# Editing a nanobody against a Jaapia argillacea DRBM domain

The nanobody covers a stretch of β-strands on a DRBM domain-containing protein from Jaapia argillacea MUCL 33604, a surface where hydrophobic side chains lie among charged ones. All structures and binding effects described here come from computation rather than experiment.

Target, possibly one domain of the protein: MSRAPTNRTLLNNLLQETGDSGKLSWEDEEFPPKHSPEWISKVLINGVEYGVGKGVNKNQARENAAGRAVEAIRKDRAEKAARG

Starting nanobody: QVQLQESGGGLVQAGGSLTLSCAVSGLTFPLIPRGWFRQAPGKEREFVAAIFVTVDSTYYTDSVKGRFTISRDNAKNTVFLQMNSLKPEDTAVYYCAAGTTIRRNGILRAEFYDYWGQGTQVTVSS

Modelled complex:
């Protein structure tokens, strides 16, 4: 039985492939109003921003940020592979 | 290339009002925090006001609270600083800035802004 992986799972898998799992960090910030908050989350790898996302809760913001980071990593790796 | 362009400065009498605008062009990635800083002659650049343009969270230095209002028009990639009840002490070059931090306390410090306008002079006469 398999489920579609979350963006955070995809991100972790990509980092494991290069031994970079320990370099992952997050920034999360909640913005008022408290009864209808918005969240912004940022993914950093070795202190460098790889994605930023917004959501109605921290998990959604992190998922959106992770999706941006997966796209950025895959693009960087495809460009390096094309150089050969 | 990301560019910030201020407008709306000028000469005004004490008690008067001005609206500053800061338009951003060349935007190809998220620049969520926007700030206004000011620098009087012989002084260091100081924080005035900031906004997170995606969530409308705003921040002000104490000396301008109740008098200045920061706002945004995301369709035009523009932020505004409405300045009311101006005092001679508000005389300065006003700079708009944009950066990438998402932390609320980070937007109070100039070092977290990577993109700056050239400044617009505001002069308040008594």

Numbering is sequential along each chain, not by an antibody scheme. Initially, the binder's CDR1 meets target I40 and V52, CDR2 gathers around target F31, and CDR3 reaches target E27, E29 and K42. Every edit is to the binder, and each design is compared with the working design, the best so far.

## Design 1: F52L + V55K

F52L + V55K is computed to be unfavorable. Both CDR2 residues originally rest on target F31, and V55 also meets target E38 and I40. The variant has no reliable pose. Losing an aromatic ring or crowding in a lysine could each be responsible.

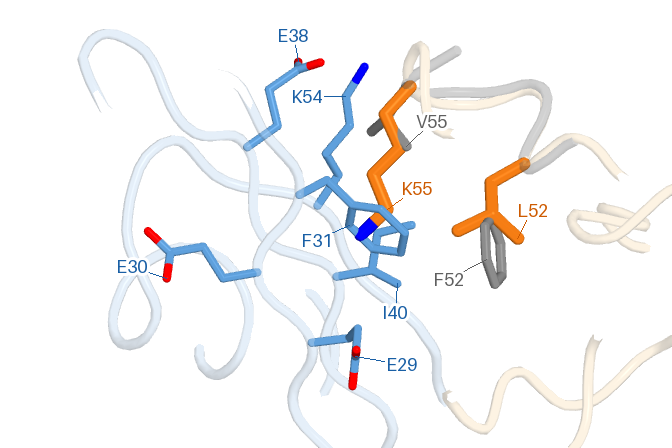
F52L + V55K overlaid on the earlier pose near target F31, E38 and I40, with old side chains gray, new ones orange and target residues blue. In every panel, a dashed line is a polar contact in that particular model; the description keeps to bonds found in a majority of the models.

## Design 2: V55I

V55I comes out behind in the prediction. Isoleucine keeps valine's branched, hydrophobic character and adds just one carbon, yet the binder's placement becomes uncertain. Space among target F31, E38 and I40 may be tight.

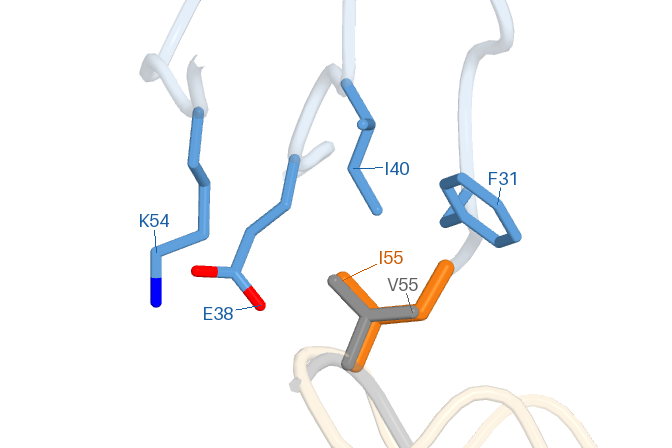
V55I overlaid on the earlier pose beside target F31, E38 and I40.

## Design 3: P30R + R104H

The prediction puts P30R + R104H behind, without a dependable pose. In CDR1, P30 only grazes target V52. In CDR3, R104 lies against target F31, forms a salt bridge with target E29 and hydrogen-bonds to the target E30 backbone. A shorter, mostly neutral histidine is unlikely to do all this, though P30R may also contribute.

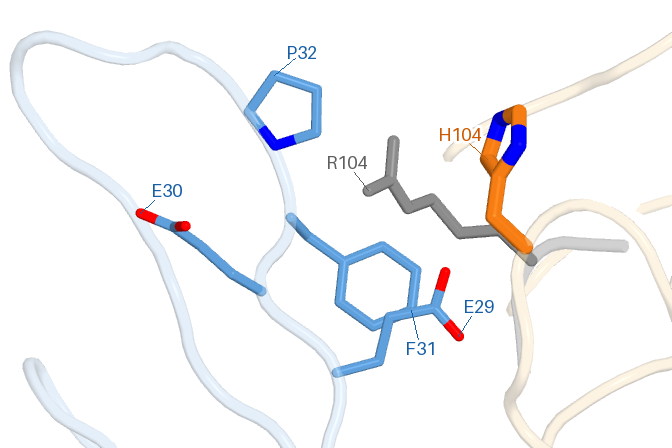
R104H beside target E29, E30 and F31.

## Design 4: I32D + I102V

I32D + I102V is computed to be unfavorable, and its docking is unresolved. Binder I32 covers target I40 and V52, a greasy spot that should suit aspartate poorly. Valine also shortens binder I102, which spans target E27, I40, S41 and K42. The two effects cannot be separated.

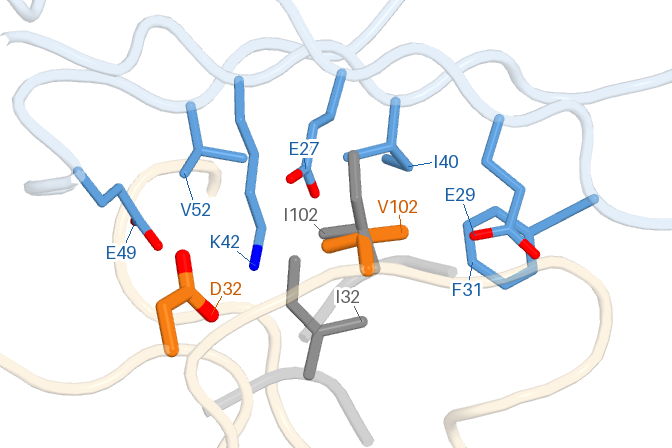
I32D + I102V near target E27, I40, K42 and V52.

## Design 5: I32V + S57T

I32V + S57T also comes out behind in the prediction, with no trustworthy pose. Valine removes a carbon from the contact with target I40 and V52, while threonine adds one where CDR2's S57 meets target F31. Either could disturb a close fit.

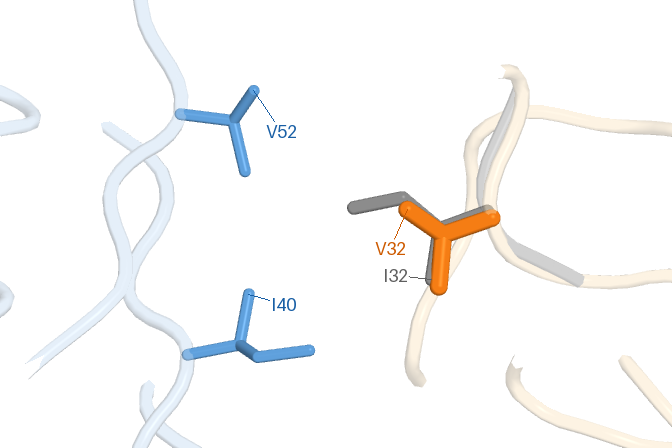
I32V overlaid on the earlier pose beside target I40 and V52.

## Design 6: V55Q

V55Q is computed to be unfavorable and leaves the binding geometry uncertain. Glutamine puts a longer, polar chain against target F31 and I40. Lysine, isoleucine and glutamine all exceed valine in size, which suggests that compactness matters here.

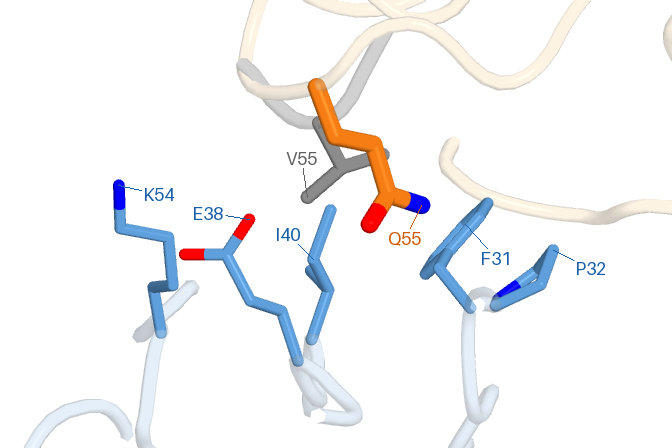
V55Q overlaid on the earlier pose near target F31, E38 and I40.

## Design 7: T100V

In the prediction, T100V falls behind. This CDR3 threonine makes a backbone hydrogen bond to target K42, which valine could in principle retain. Valine has a similar shape but no hydroxyl, so polarity may matter, although no dependable pose is available to show it.

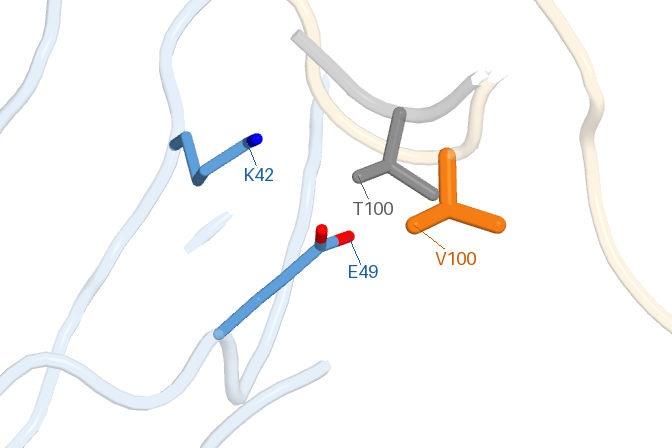
T100V overlaid on the earlier pose beside target K42 and E49.

## Design 8: R103H

R103H is computed to be unfavorable, and the complex is poorly defined. CDR3's R103 only brushes target E27 and E29, so direct contacts explain little. Its positive charge may help near these glutamates even at a distance.

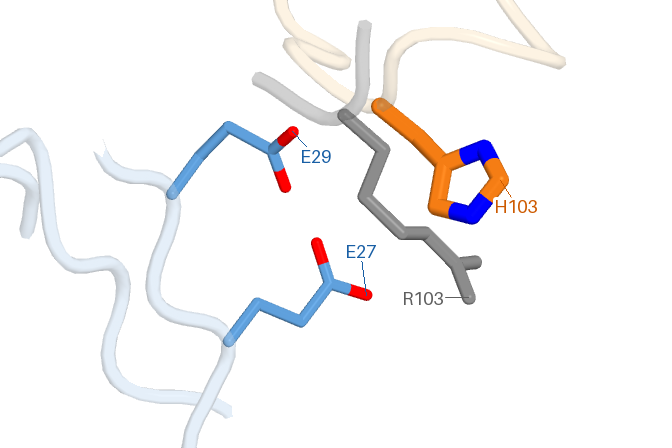
R103H overlaid on the earlier pose near target E27 and E29.

## Design 9: I102T + R104N

I102T + R104N comes out behind in the prediction and cannot be placed with confidence. Threonine offers less hydrophobic surface to target I40, and asparagine cannot form a salt bridge with target E29. Either loss might loosen CDR3.

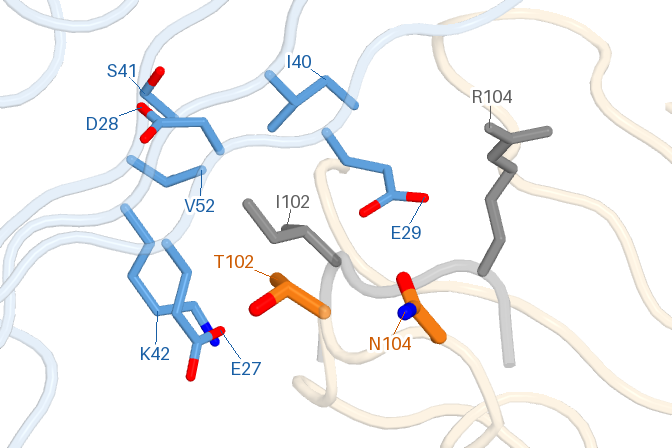
I102T + R104N overlaid on the earlier pose near target E27, E29, I40 and K42.

## Design 10: P30L + D114Q

P30L + D114Q is computed to be favorable and becomes the working design. Where proline skimmed target V52, leucine settles against target G51. Glycine has no side chain, leaving strand surface that leucine can cover. CDR3 position 114 makes no lasting target contact before or after, though it loses a negative charge. The new packing is a plausible cause, but neither edit is tested alone.

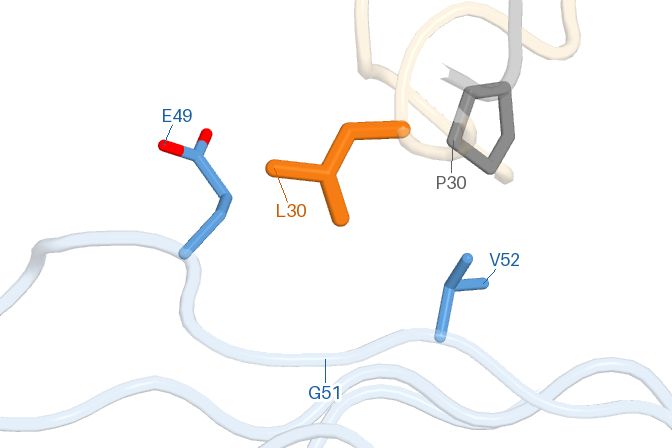
P30L beside target E49, G51 and V52.

## Design 11: F29I + R103P

F29I + R103P comes out far behind in the prediction, with no reliable pose. Both original contacts are faint: CDR1's F29 with target V52 and R68, and R103 with target E27 and E29. Proline removes a charge and constrains the backbone, so it may distort CDR3, but F29I could share the cost.

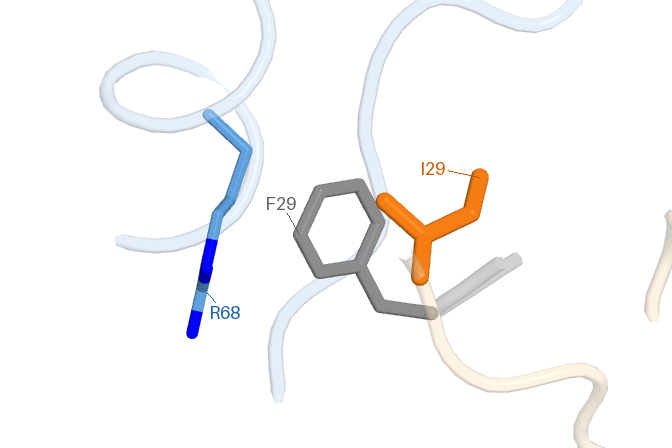
F29I overlaid on the earlier pose near target R68.

## Design 12: Y59V + I102G

Y59V + I102G is computed to be strongly unfavorable, and no convincing pose emerges. CDR2's Y59 hardly reaches target F31, whereas I102 now lies across target E27, D28, E29, I40 and S41. Glycine deletes that side chain and adds flexibility, making it the likelier cause.

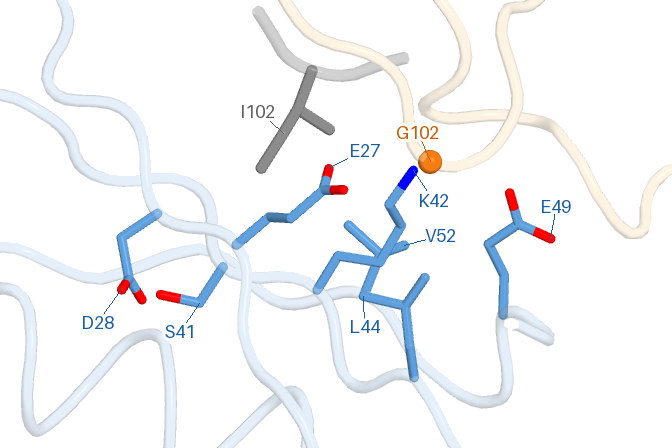
I102G overlaid on the earlier pose near target E27, D28, S41 and K42.

## Design 13: T100S

The prediction places T100S behind, with uncertain docking. In the working design, T100 hydrogen-bonds to target E49 in addition to its backbone bond with target K42. Serine keeps the hydroxyl but lacks the methyl. Since valine also lost ground, the position seems to need both threonine's polarity and its branching.

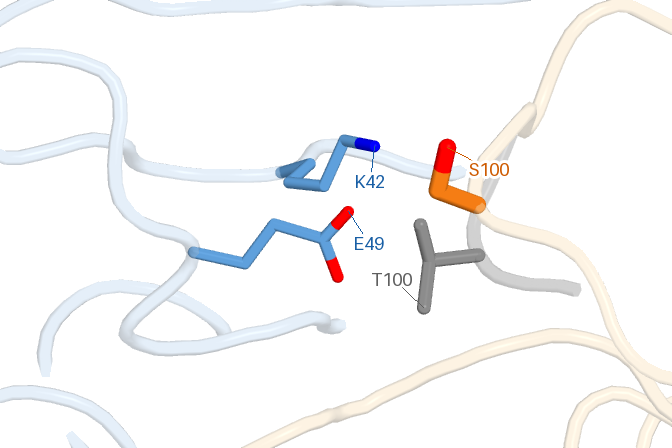
T100S beside target K42 and E49.

## Design 14: F52W

F52W is computed to be unfavorable. Tryptophan remains aromatic, but its larger ring system may not fit where phenylalanine meets target F31, and the pose is unreliable. With the earlier leucine design also behind, phenylalanine may offer the best-matched shape.

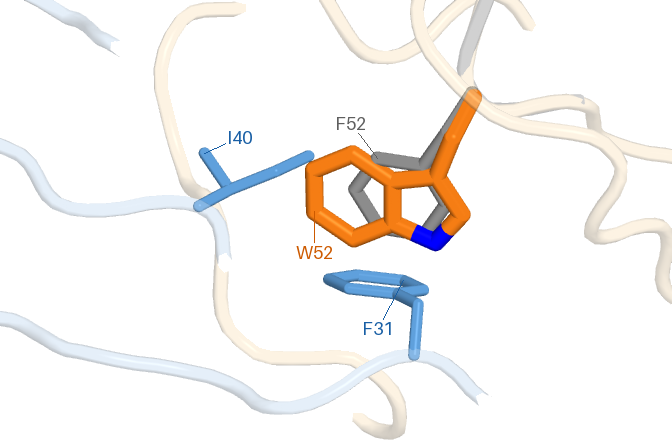
F52W beside target F31 and I40.

## Design 15: T54Y + R104Y

T54Y + R104Y comes out behind in the prediction, without a settled pose. CDR2's T54 makes a backbone hydrogen bond to target K54, and tyrosine adds considerable bulk there. At binder position 104, tyrosine gives up the charge that pairs with target E29. Either may be costly.

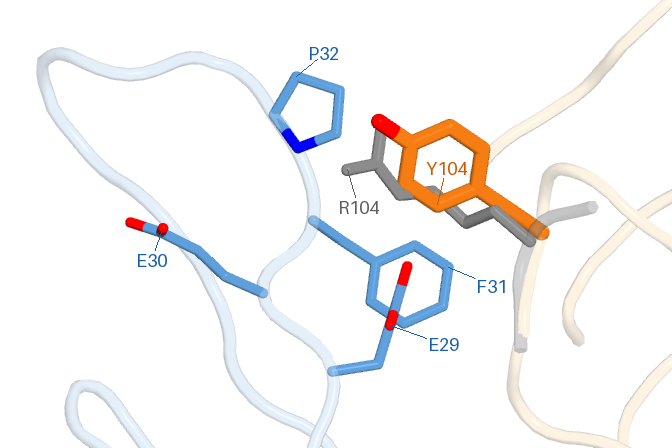
R104Y beside target E29, E30 and F31.

## Design 16: T54L

T54L is computed to be strongly favorable and joins the working design. Leucine keeps the backbone hydrogen bond to target K54 and adds packing against target I40, G53 and K54. Binder R104 also gains a backbone hydrogen bond to target E29. This single edit suggests that threonine left nonpolar surface uncovered, which a longer aliphatic side chain can bury.

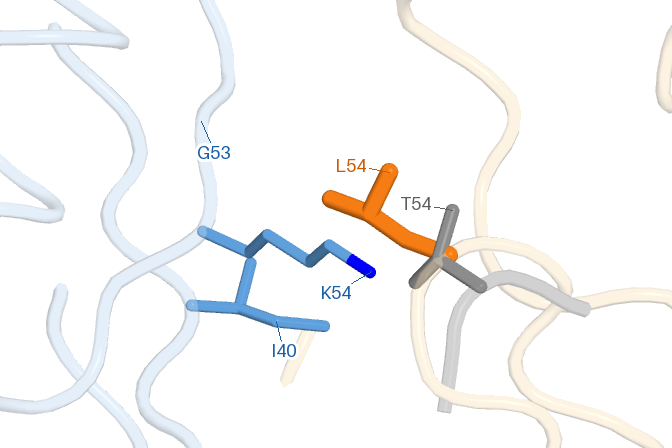
T54L beside target I40, G53 and K54.

## Design 17: S57G + R104K

S57G + R104K falls far behind in the prediction, and its placement is doubtful. Glycine removes the side chain that meets target F31. Lysine keeps the charge but lacks arginine's flat guanidinium group, which can make several hydrogen bonds at once around target E29 and E30. Charge alone may be insufficient, though S57G clouds that inference.

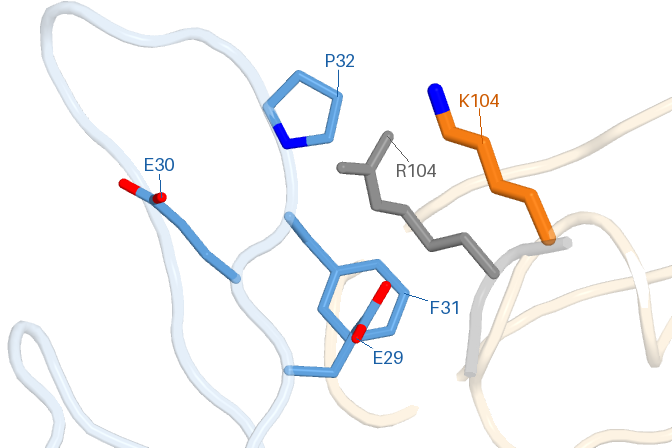
R104K overlaid on the earlier pose near target E29, E30, F31 and P32.

## Design 18: L30F + Y59H

L30F + Y59H is computed to be unfavorable. Phenylalanine retains leucine's contacts with target E49 and G51 and adds target Y50, while histidine loses tyrosine's slight touch on target F31. These contacts do not clearly explain the result, and a wider footprint need not mean a better fit.

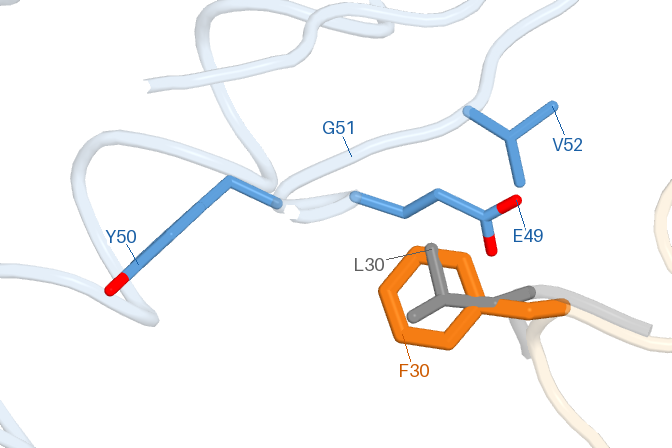
L30F beside target E49, Y50, G51 and V52.

## Design 19: F29E + P33L

F29E + P33L comes out far ahead in the prediction and becomes the working design. Binder F29 only skimmed target Y50 and V52, whereas glutamate lies against target R68, on a helix, and forms a salt bridge with it. CDR1 position 33 has no persistent target contact either way, but replacing proline may relax the loop.

Elsewhere, binder I32 regains contact with target I40 and binder I102 with target K42, while binder T100 stops packing against target E49. Charge pairing is an attractive explanation, although the two edits are not separated.

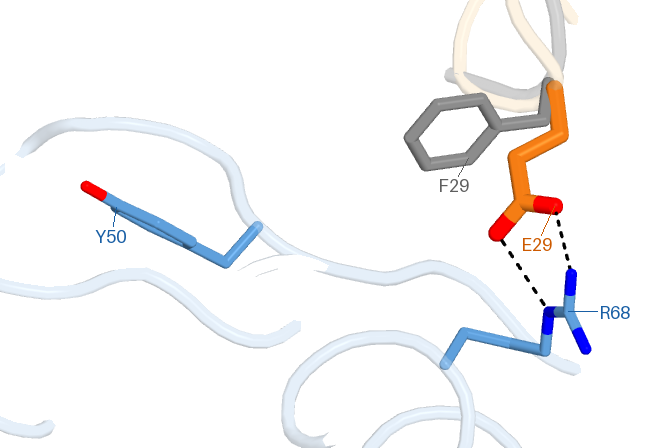
F29E beside target Y50 and R68.

## What the target wants from a binder

The best design carries F29E, P30L, P33L, T54L and D114Q. It comes out far ahead of the start in the prediction, with a confidently modelled interface.

Final nanobody: QVQLQESGGGLVQAGGSLTLSCAVSGLTELLILRGWFRQAPGKEREFVAAIFVLVDSTYYTDSVKGRFTISRDNAKNTVFLQMNSLKPEDTAVYYCAAGTTIRRNGILRAEFYQYWGQGTQVTVSS

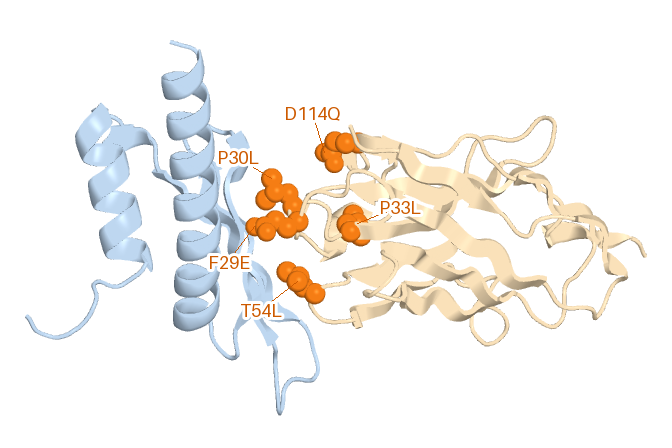
The final complex, with the target pale blue, the binder pale orange and the changed side chains as orange spheres.

The predictions favor aliphatic cover for the target's strands: binder L30 over target G51 and V52, and binder I32 and L54 over target I40 and V52. Of the retained edits, only T54L has a gain established on its own. Around target F31, they favor keeping binder F52 and the compact V55 and S57.

In CDR3, they favor I102 for broad packing and T100 for hydrogen bonds to target K42 and E49. Charges are best matched locally: binder R103 and R104 both form salt bridges with target E29 in the final model, while binder E29 pairs with target R68.

The predictions discourage enlarging binder positions 52 and 55, or replacing T100 or R103. Shrinking I32 or I102 and replacing R104 also look costly, though that evidence comes from paired edits. The gains come from designs that alter lightly engaged positions and keep the established contacts.